The target is a PemK/MazF family toxin from a type II toxin-antitoxin system of Hyphomicrobiales bacteria.

Target sequence: MTIGFVPRRGLILVCNYDMARVPPEMRKTRRAVVMSPRSHNRRHGHGPGRCLVVPFSASAPPSLTPADIPFPAGIYGSLTVPTWAICAAVMSVSHDRLNRVVAGGTGLDESLSVTDMSRLEMGLLHALGMPPTPAR

The binder is a nanobody, with this starting sequence: EVQLVESGGGLVQPGGSLRLSCAASGRTSSVDYMGWFRQAPGQEREFVALINLRTGTTDYSDSAKGRFTISRDNAKNTVYLQMNSLKPEDTGVYFCAAKETKGDYLDYWGQGTQVTVSS

Predicted structure:
């Protein structure tokens, strides 16, 4: 049941990575967080739009980098076990890959905090090879 | 499939104690995490405690630290939540949850057991 709404930045959703993937791209259905602002995520009429997402993985990366952002269990209801945001796996996805997180039969409407979004933004800069320097 | 059955809920006075049990059945050898969540009326389900069944490593919410202890009995496929120094704000339905090794989330949930803390 894909989303029919425009997702906001910070929203945690379920993303299906198994469709049309080529290894070593992310696989499985995973939690993912919307990184792009709502204004960039608009739908195309009645059809799906796109957005940029970063996936979570409960498997520790084999070699941690600043682009791998750890989260303890349960700090967010959507993130039920210890997990990492894998910023180097950022992807533009159709809304048709995305569903709400459901916990105990209840759909969640949960966003990362501003502080946690800043951690991911810095991870994305690292993944792009960009220094954490403010624009002049 | 994995089935989870909670027990041990009830009515208790503030400052009292309860021990919750969660018995797992079915394909339990593939389960690597079990934990407890709770839900008060009108509120979102919230994390309480988690245990890694392979390592014994535990995690607790801030509200549970120092008062609650999660433990396991792997021979019985059972986890326990010892709740001490109970407060009225601990009132709610307590759900057991489990994760298989191949998954990234707690996908199996029990029906819940009611805990009521009131004087």
């Amino acid at each position: 049941m894909t989303i029919g709404f425009v997702p906001r930045r910070g929203l945690i959703l379920v993303c299906n990575y198994d469709m049309a993937r080529v290894p070593p791209e992310m696989r499985k259905t995973r939690r993912a967080v919307v990184m792009s602002p709502r204004s960039h995520n608009r739908r195309h009429g009645h059809g799906p739009g796109r957005c940029l997402v970063v996936p979570f993985s409960a498997s520790a990366p084999p070699s941690l980098t600043p682009a791998d952002i750890p989260f303890p269990a349960g700090i967010y209801g959507s993130l039920t076990v210890p997990t990492w945001a894998i910023c180097a796996a950022v992807m533009s996805v159709s809304h048709d890959r995305l569903n709400r997180v459901v916990a105990g039969g209840t759909g969640l409407d949960e966003s990362l905090s501003v502080t946690d979004m800043s951690r991911l933004e810095m991870g994305l800069l690292h993944a792009l090879g960009m220094p954490p320097t403010p624009a002049r | 499939e994995v089935q989870l059955v909670e027990s041990g809920g009830g009515l208790v006075q503030p400052g009292g104690s309860l021990r919750l049990s969660c018995a797992a059945s079915g394909r339990t050898s593939s389960v690597d995490y079990m934990g407890w969540f709770r839900q008060a009326p009108g509120q979102e389900r919230e994390f309480v405690a988690l245990i890694n069944l392979r390592t014994g490593t535990t995690d607790y919410s801030d509200s549970a630290k120092g008062r609650f202890t999660i433990s396991r009995d792997n021979a019985k496929n059972t986890v326990y939540l010892q709740m001490n120094s109970l407060k009225p704000e601990d009132t709610g339905v307590y759900f057991c949850a489990a994760k298989e090794t191949k998954g990234d989330y707690l996908d199996y949930w029990g029906q819940g057991t009611q805990v009521t803390v009131s004087s």

The site spans strands and loops of the target. It includes a positively charged stretch, with Lys28, Arg30 and Arg31, and a loop carrying Thr80, Val81 and Pro82. The nanobody meets the site with its three variable loops (CDR1, CDR2 and CDR3) and part of its framework. Residues are numbered sequentially along each chain, without an antibody numbering scheme.

Nothing here has been measured: structures and outcomes alike are computed predictions. Each round compares an edited design with the parent sequence, meaning the best design so far.

## Round 1: position 50

Q: The binder's Leu50, in CDR2, rests against the target's Val81. What happens with phenylalanine in place of Leu50?

A: The edit is predicted to impair binding severely and is dropped. The model finds no reliable placement for the nanobody, so there are no new contacts to read. A rigid ring may be too bulky for the space leucine fills.

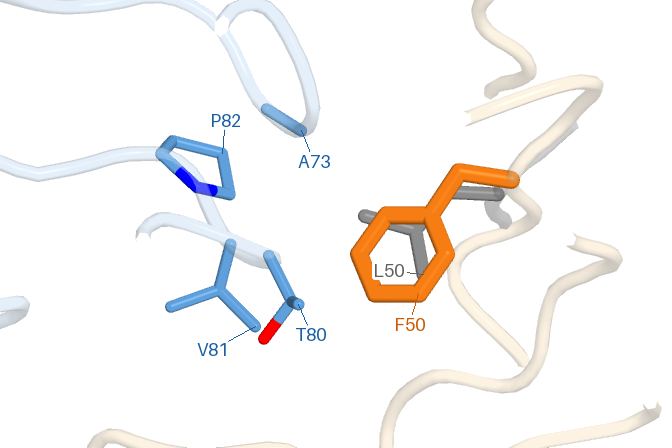
Phenylalanine in place of Leu50, with the old side chain gray, the new one orange, and target residues Ala73, Thr80, Val81 and Pro82 blue. Only one of the repeated predictions is pictured each time, with dashes for its possible hydrogen bonds; the text goes by what most predictions agree on, which may be fewer bonds.

## Round 2: position 106

Q: In CDR3, Leu106 lies against the target's Thr80 and Val81, and its backbone hydrogen-bonds to Thr80. How does proline in place of Leu106 fare?

A: It ranks far worse, and leucine stays. No dependable complex emerges. Proline restricts the backbone and lacks an amide hydrogen, either of which could disrupt the bond to the target.

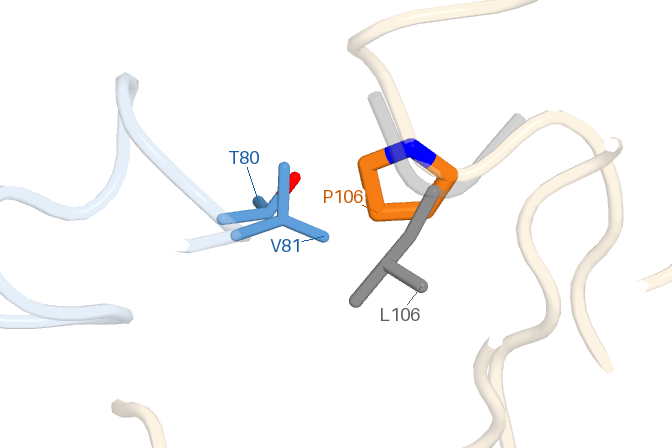
Proline in place of Leu106, overlaid on the parent's pose beside target Thr80 and Val81.

## Round 3: position 106

Q: What about tyrosine in place of Leu106, at the same contact with the target's Thr80 and Val81?

A: The calculation strongly disfavors it, so the parent sequence stands. The binding geometry is uncertain. Tyrosine has an ordinary backbone, which suggests that the trouble lies in its large, polar-tipped side chain.

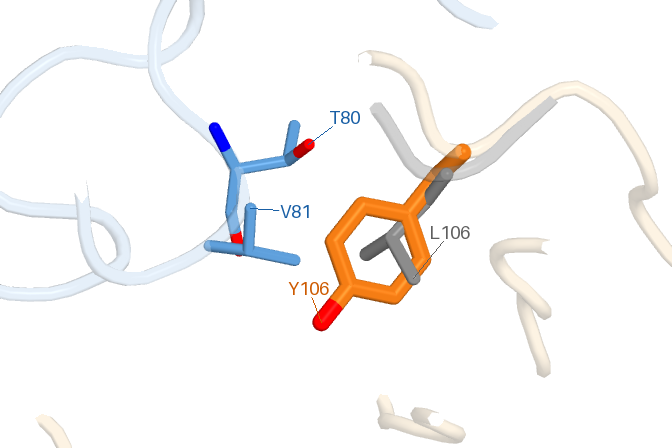
Tyrosine in place of Leu106, superimposed on the parent's pose with target Thr80 and Val81.

## Round 4: position 104

Q: Asp104 in CDR3 forms salt bridges with the target's Lys28 and Arg30 and touches its Ala58. What does leucine in place of Asp104 do?

A: This edit is expected to hurt badly and is not kept. The model cannot settle on a bound arrangement. Leucine is branched like aspartate but uncharged, so losing the salt bridges is the likely cause.

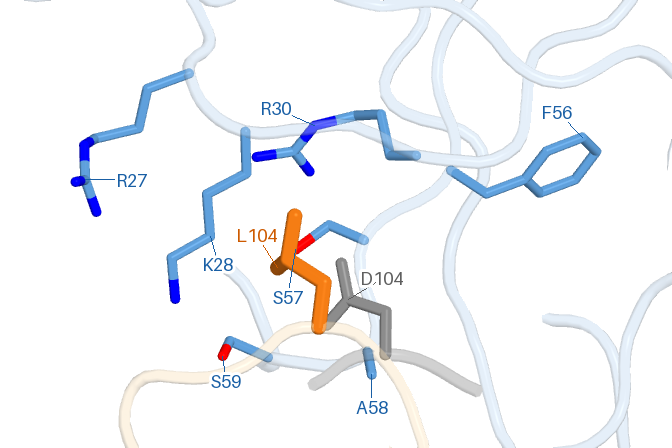
Leucine in place of Asp104, among target residues including Lys28, Arg30 and Ala58.

## Round 5: position 104

Q: With the binder's aspartate still paired to the target's Lys28 and Arg30, how does glutamate in place of Asp104 compare?

A: It ranks better and enters the parent sequence. Glu104 keeps both salt bridges, lies against the two basic side chains, and hydrogen-bonds to the backbone of the target's Ala58. Its extra methylene group probably lets the same negative charge reach a more suitable position.

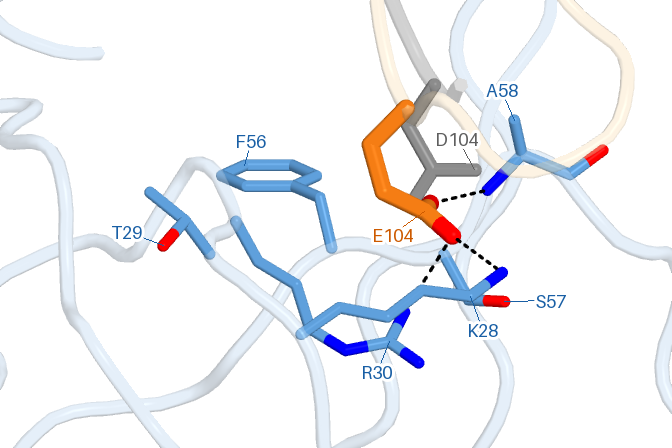
Glutamate in place of Asp104, with target residues including Lys28, Arg30 and Ala58.

## Round 6: position 106

Q: The binder now carries Glu104, and its Leu106 still meets the target's Thr80 and Val81. What comes of tyrosine in place of Leu106 in this setting?

A: Again the design ranks far worse and is set aside. It has no trustworthy placement, so the nearby glutamate apparently does not make the ring acceptable.

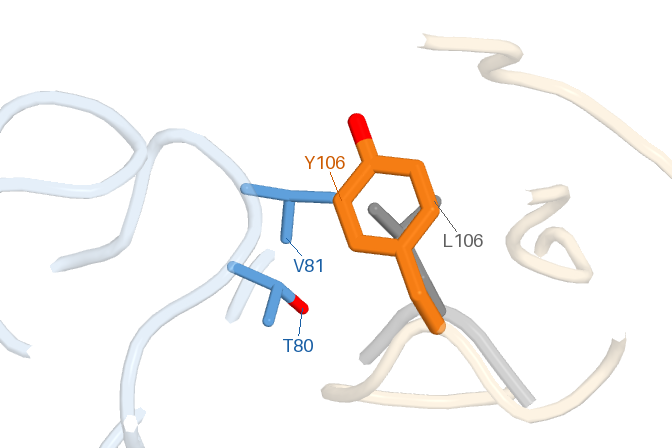
Tyrosine in place of Leu106, laid over the parent's pose near target Thr80 and Val81.

## Round 7: position 50

Q: In the current parent sequence, Leu50 touches both Val81 and Pro82 of the target. What is the effect of tyrosine in place of Leu50?

A: Binding is predicted to be greatly impaired, and leucine remains. The complex cannot be modelled with confidence. Since phenylalanine behaves similarly, the bulk of the ring is a likelier cause than the hydroxyl group.

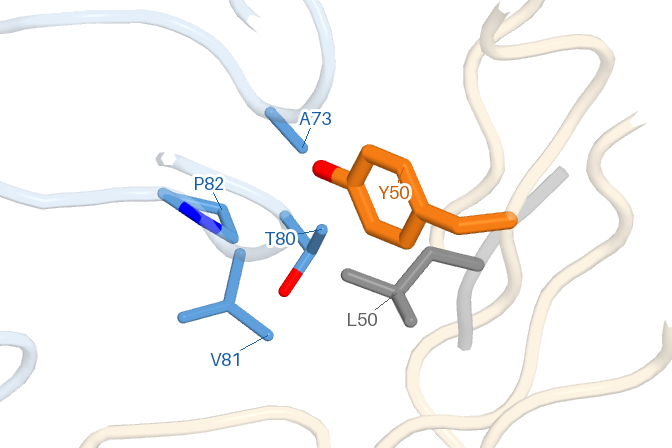
Tyrosine in place of Leu50, beside target Ala73, Thr80, Val81 and Pro82.

## Round 8: position 104

Q: The binder's Glu104 engages the target's Lys28, Arg30 and Ala58. How does tryptophan in place of Glu104 rank?

A: It ranks far worse, leaving the parent sequence unchanged. No credible pose is found. Tryptophan removes the negative charge and adds a large double ring, and both changes could contribute.

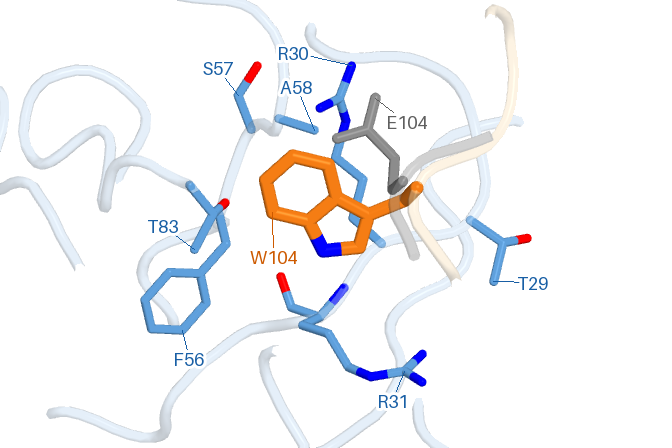
Tryptophan in place of Glu104, overlaid on the parent's pose with target residues including Arg30, Phe56 and Ala58.

## Round 9: position 106

Q: The binder's Leu106 presents a nonpolar side chain to the target's Thr80 and Val81. What follows from lysine in place of Leu106?

A: The edit is heavily disfavored by the calculation and is discarded. Where the nanobody would sit is unclear. One plausible reason is that lysine brings a charge to a largely nonpolar contact, where neither target residue can balance it.

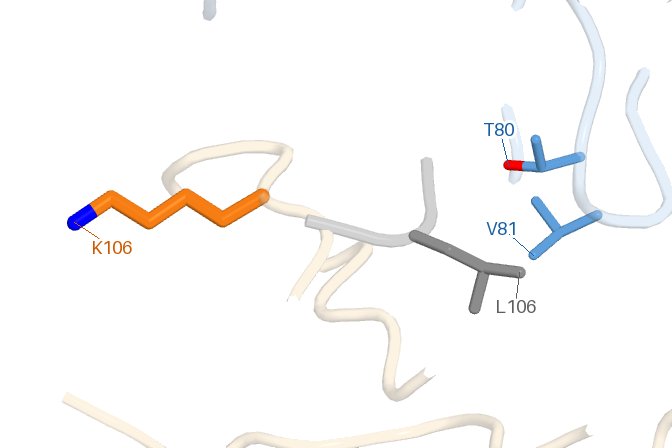
Lysine in place of Leu106, superimposed on the parent's pose next to target Thr80 and Val81.

## Round 10: position 106

Q: How about threonine in place of Leu106, a smaller side chain facing the target's Thr80 and Val81?

A: It is expected to hurt a great deal, so leucine is retained. The prediction gives no firm interface. Threonine is shorter and more polar, and probably cannot supply leucine's hydrophobic contact. Avoiding bulk does not seem to be enough here.

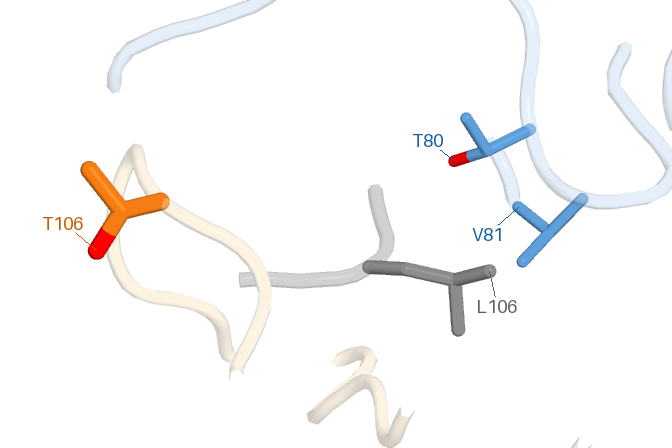
Threonine in place of Leu106, laid over the parent's pose with target Thr80 and Val81.

## Round 11: position 59

Q: Asp59 in CDR2 only grazes the target's Pro82. What happens with phenylalanine in place of Asp59?

A: The edit is predicted to improve binding and is carried forward. Phe59 sits against the target's Pro82, and aromatic rings often pair well with proline. Elsewhere, the binder's Arg45 gains a hydrogen bond to the backbone of target Gly104, and the binder's Trp109 meets target Ala103 and Gly104. The benefit may come from both the local packing and a small shift that draws the framework closer.

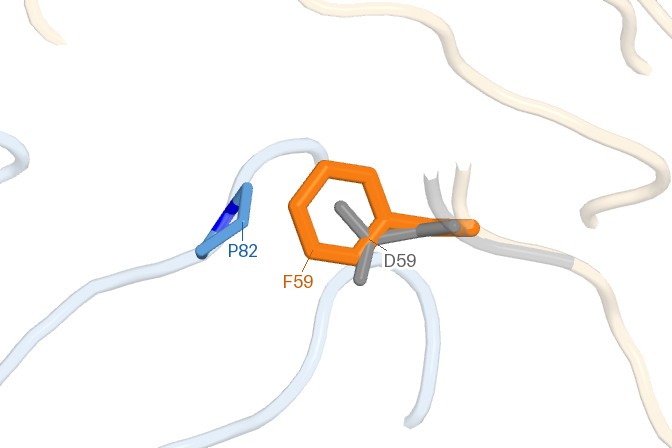
Phenylalanine in place of Asp59, next to target Pro82.

## Round 12: position 105

Q: Tyr105 in CDR3 leans on the target's Arg31. How does leucine in place of Tyr105 fare?

A: It ranks worse and is not adopted. Leu105 still touches the target's Arg31, but contacts disappear elsewhere: binder Tyr33 leaves target Val81, and the hydrogen bonds from binder Arg45 to target Gly104 and from binder Leu106 to target Thr80 are lost. Leucine offers arginine no polar partner and may alter how the nanobody sits.

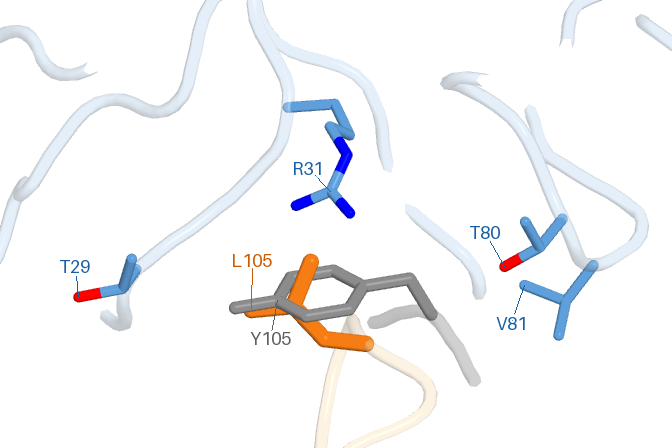
Leucine in place of Tyr105, with target Thr29, Arg31, Thr80 and Val81.

## Round 13: position 104

Q: The binder's Glu104 pairs with the target's Lys28 and Arg30 and bonds to its Ala58 backbone. What does asparagine in place of Glu104 do?

A: The calculation disfavors it by a wide margin, and glutamate stays. Asn104 touches the target's Ala58 and preserves that hydrogen bond, but the salt bridges and packing with the basic residues are gone. This suggests that hydrogen bonding alone cannot stand in for the charge.

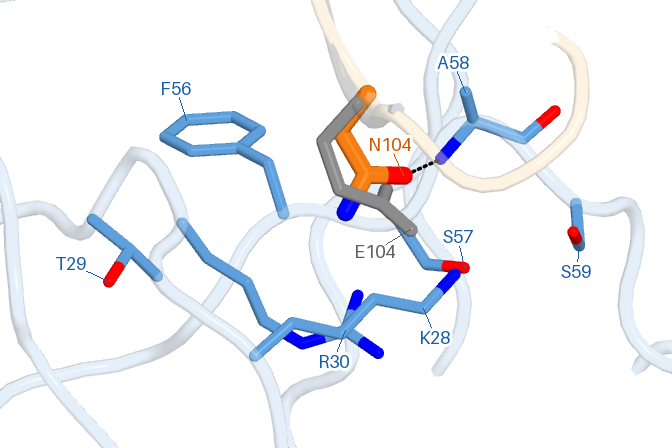
Asparagine in place of Glu104, among target residues including Lys28, Arg30 and Ala58.

## Round 14: position 104

Q: What results from phenylalanine in place of Glu104, the binder's partner for target Lys28 and Arg30?

A: It is predicted to impair binding sharply and is dropped. The model yields no convincing complex. Aromatic rings can attract positive side chains, but here that appears to be a poor substitute for salt bridges.

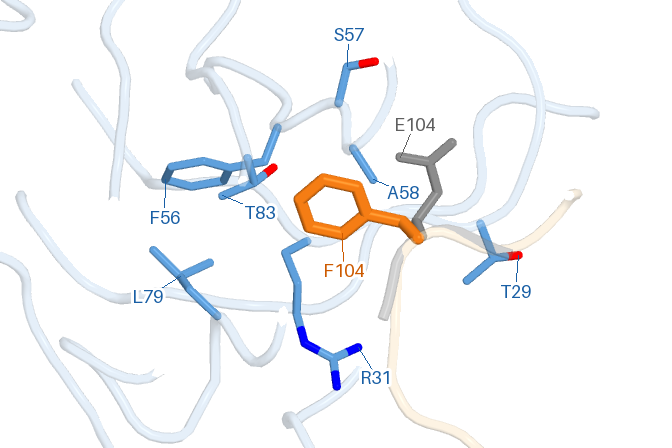
Phenylalanine in place of Glu104, overlaid on the parent's pose with target residues including Arg31, Phe56 and Ala58.

## Round 15: position 105

Q: The parent sequence still has Tyr105 against the target's Arg31. How does serine in place of Tyr105 compare?

A: This edit is expected to help, and it joins the parent sequence. Ser105 makes a hydrogen bond to the target's Arg31 instead of packing against it. With serine ahead of tyrosine and leucine behind, a small polar group seems to suit this spot better than hydrophobic bulk.

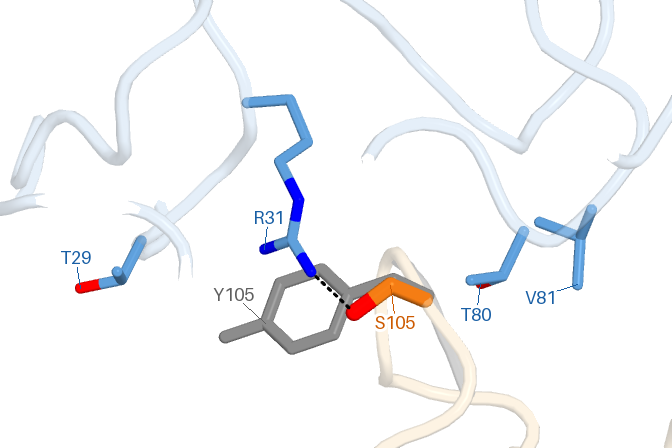
Serine in place of Tyr105, beside target Thr29, Arg31, Thr80 and Val81.

## Round 16: position 104

Q: The binder's neighboring Glu104 retains its contacts with the target's Lys28, Arg30 and Ala58. What about serine in place of Glu104?

A: The design ranks far worse, so glutamate is kept. No well-defined binding mode appears. Serine is short and neutral, and presumably cannot hold the two basic residues as a carboxylate does.

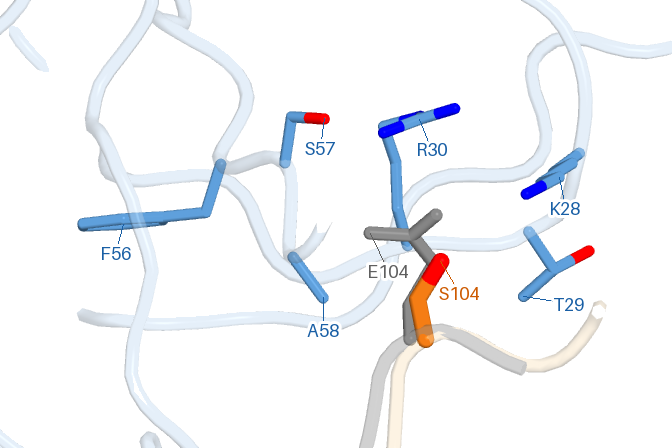
Serine in place of Glu104, superimposed on the parent's pose with target residues including Lys28, Arg30 and Ala58.

## The resulting design

The best design carries phenylalanine in place of Asp59, glutamate in place of Asp104 and serine in place of Tyr105. It ranks far better than the starting nanobody, and its interface is predicted with confidence.

Final sequence: EVQLVESGGGLVQPGGSLRLSCAASGRTSSVDYMGWFRQAPGQEREFVALINLRTGTTFYSDSAKGRFTISRDNAKNTVYLQMNSLKPEDTGVYFCAAKETKGESLDYWGQGTQVTVSS

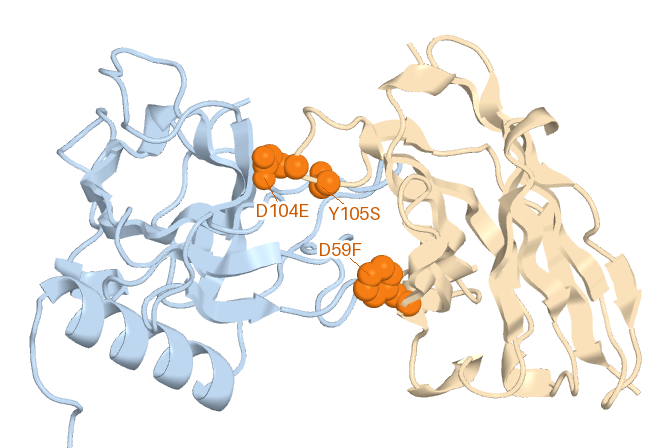
The whole final complex, with the target pale blue, the binder pale orange, and the side chains that differ from the start as orange spheres.

## What this target wants from a binder

At the target's basic stretch, the predictions favor a negative charge at binder position 104, with glutamate ahead of aspartate, to pair with target Lys28 and Arg30. Every neutral replacement tried ranks far worse. At binder position 105, they favor a small hydrogen-bonding side chain, serine, facing target Arg31.

Along the target loop from Thr80 to Pro82, the predictions favor hydrophobic side chains of suitable shape: leucine at binder positions 50 and 106, and phenylalanine at 59. They argue against aromatic rings at 50, leucine at 105, and proline, tyrosine, lysine or threonine at 106.

The binder's Tyr33, Phe37, Arg45, Phe47, Lys99, Lys102 and Trp109 complete the modelled interface. None of them is edited here, so their side-chain preferences remain unknown.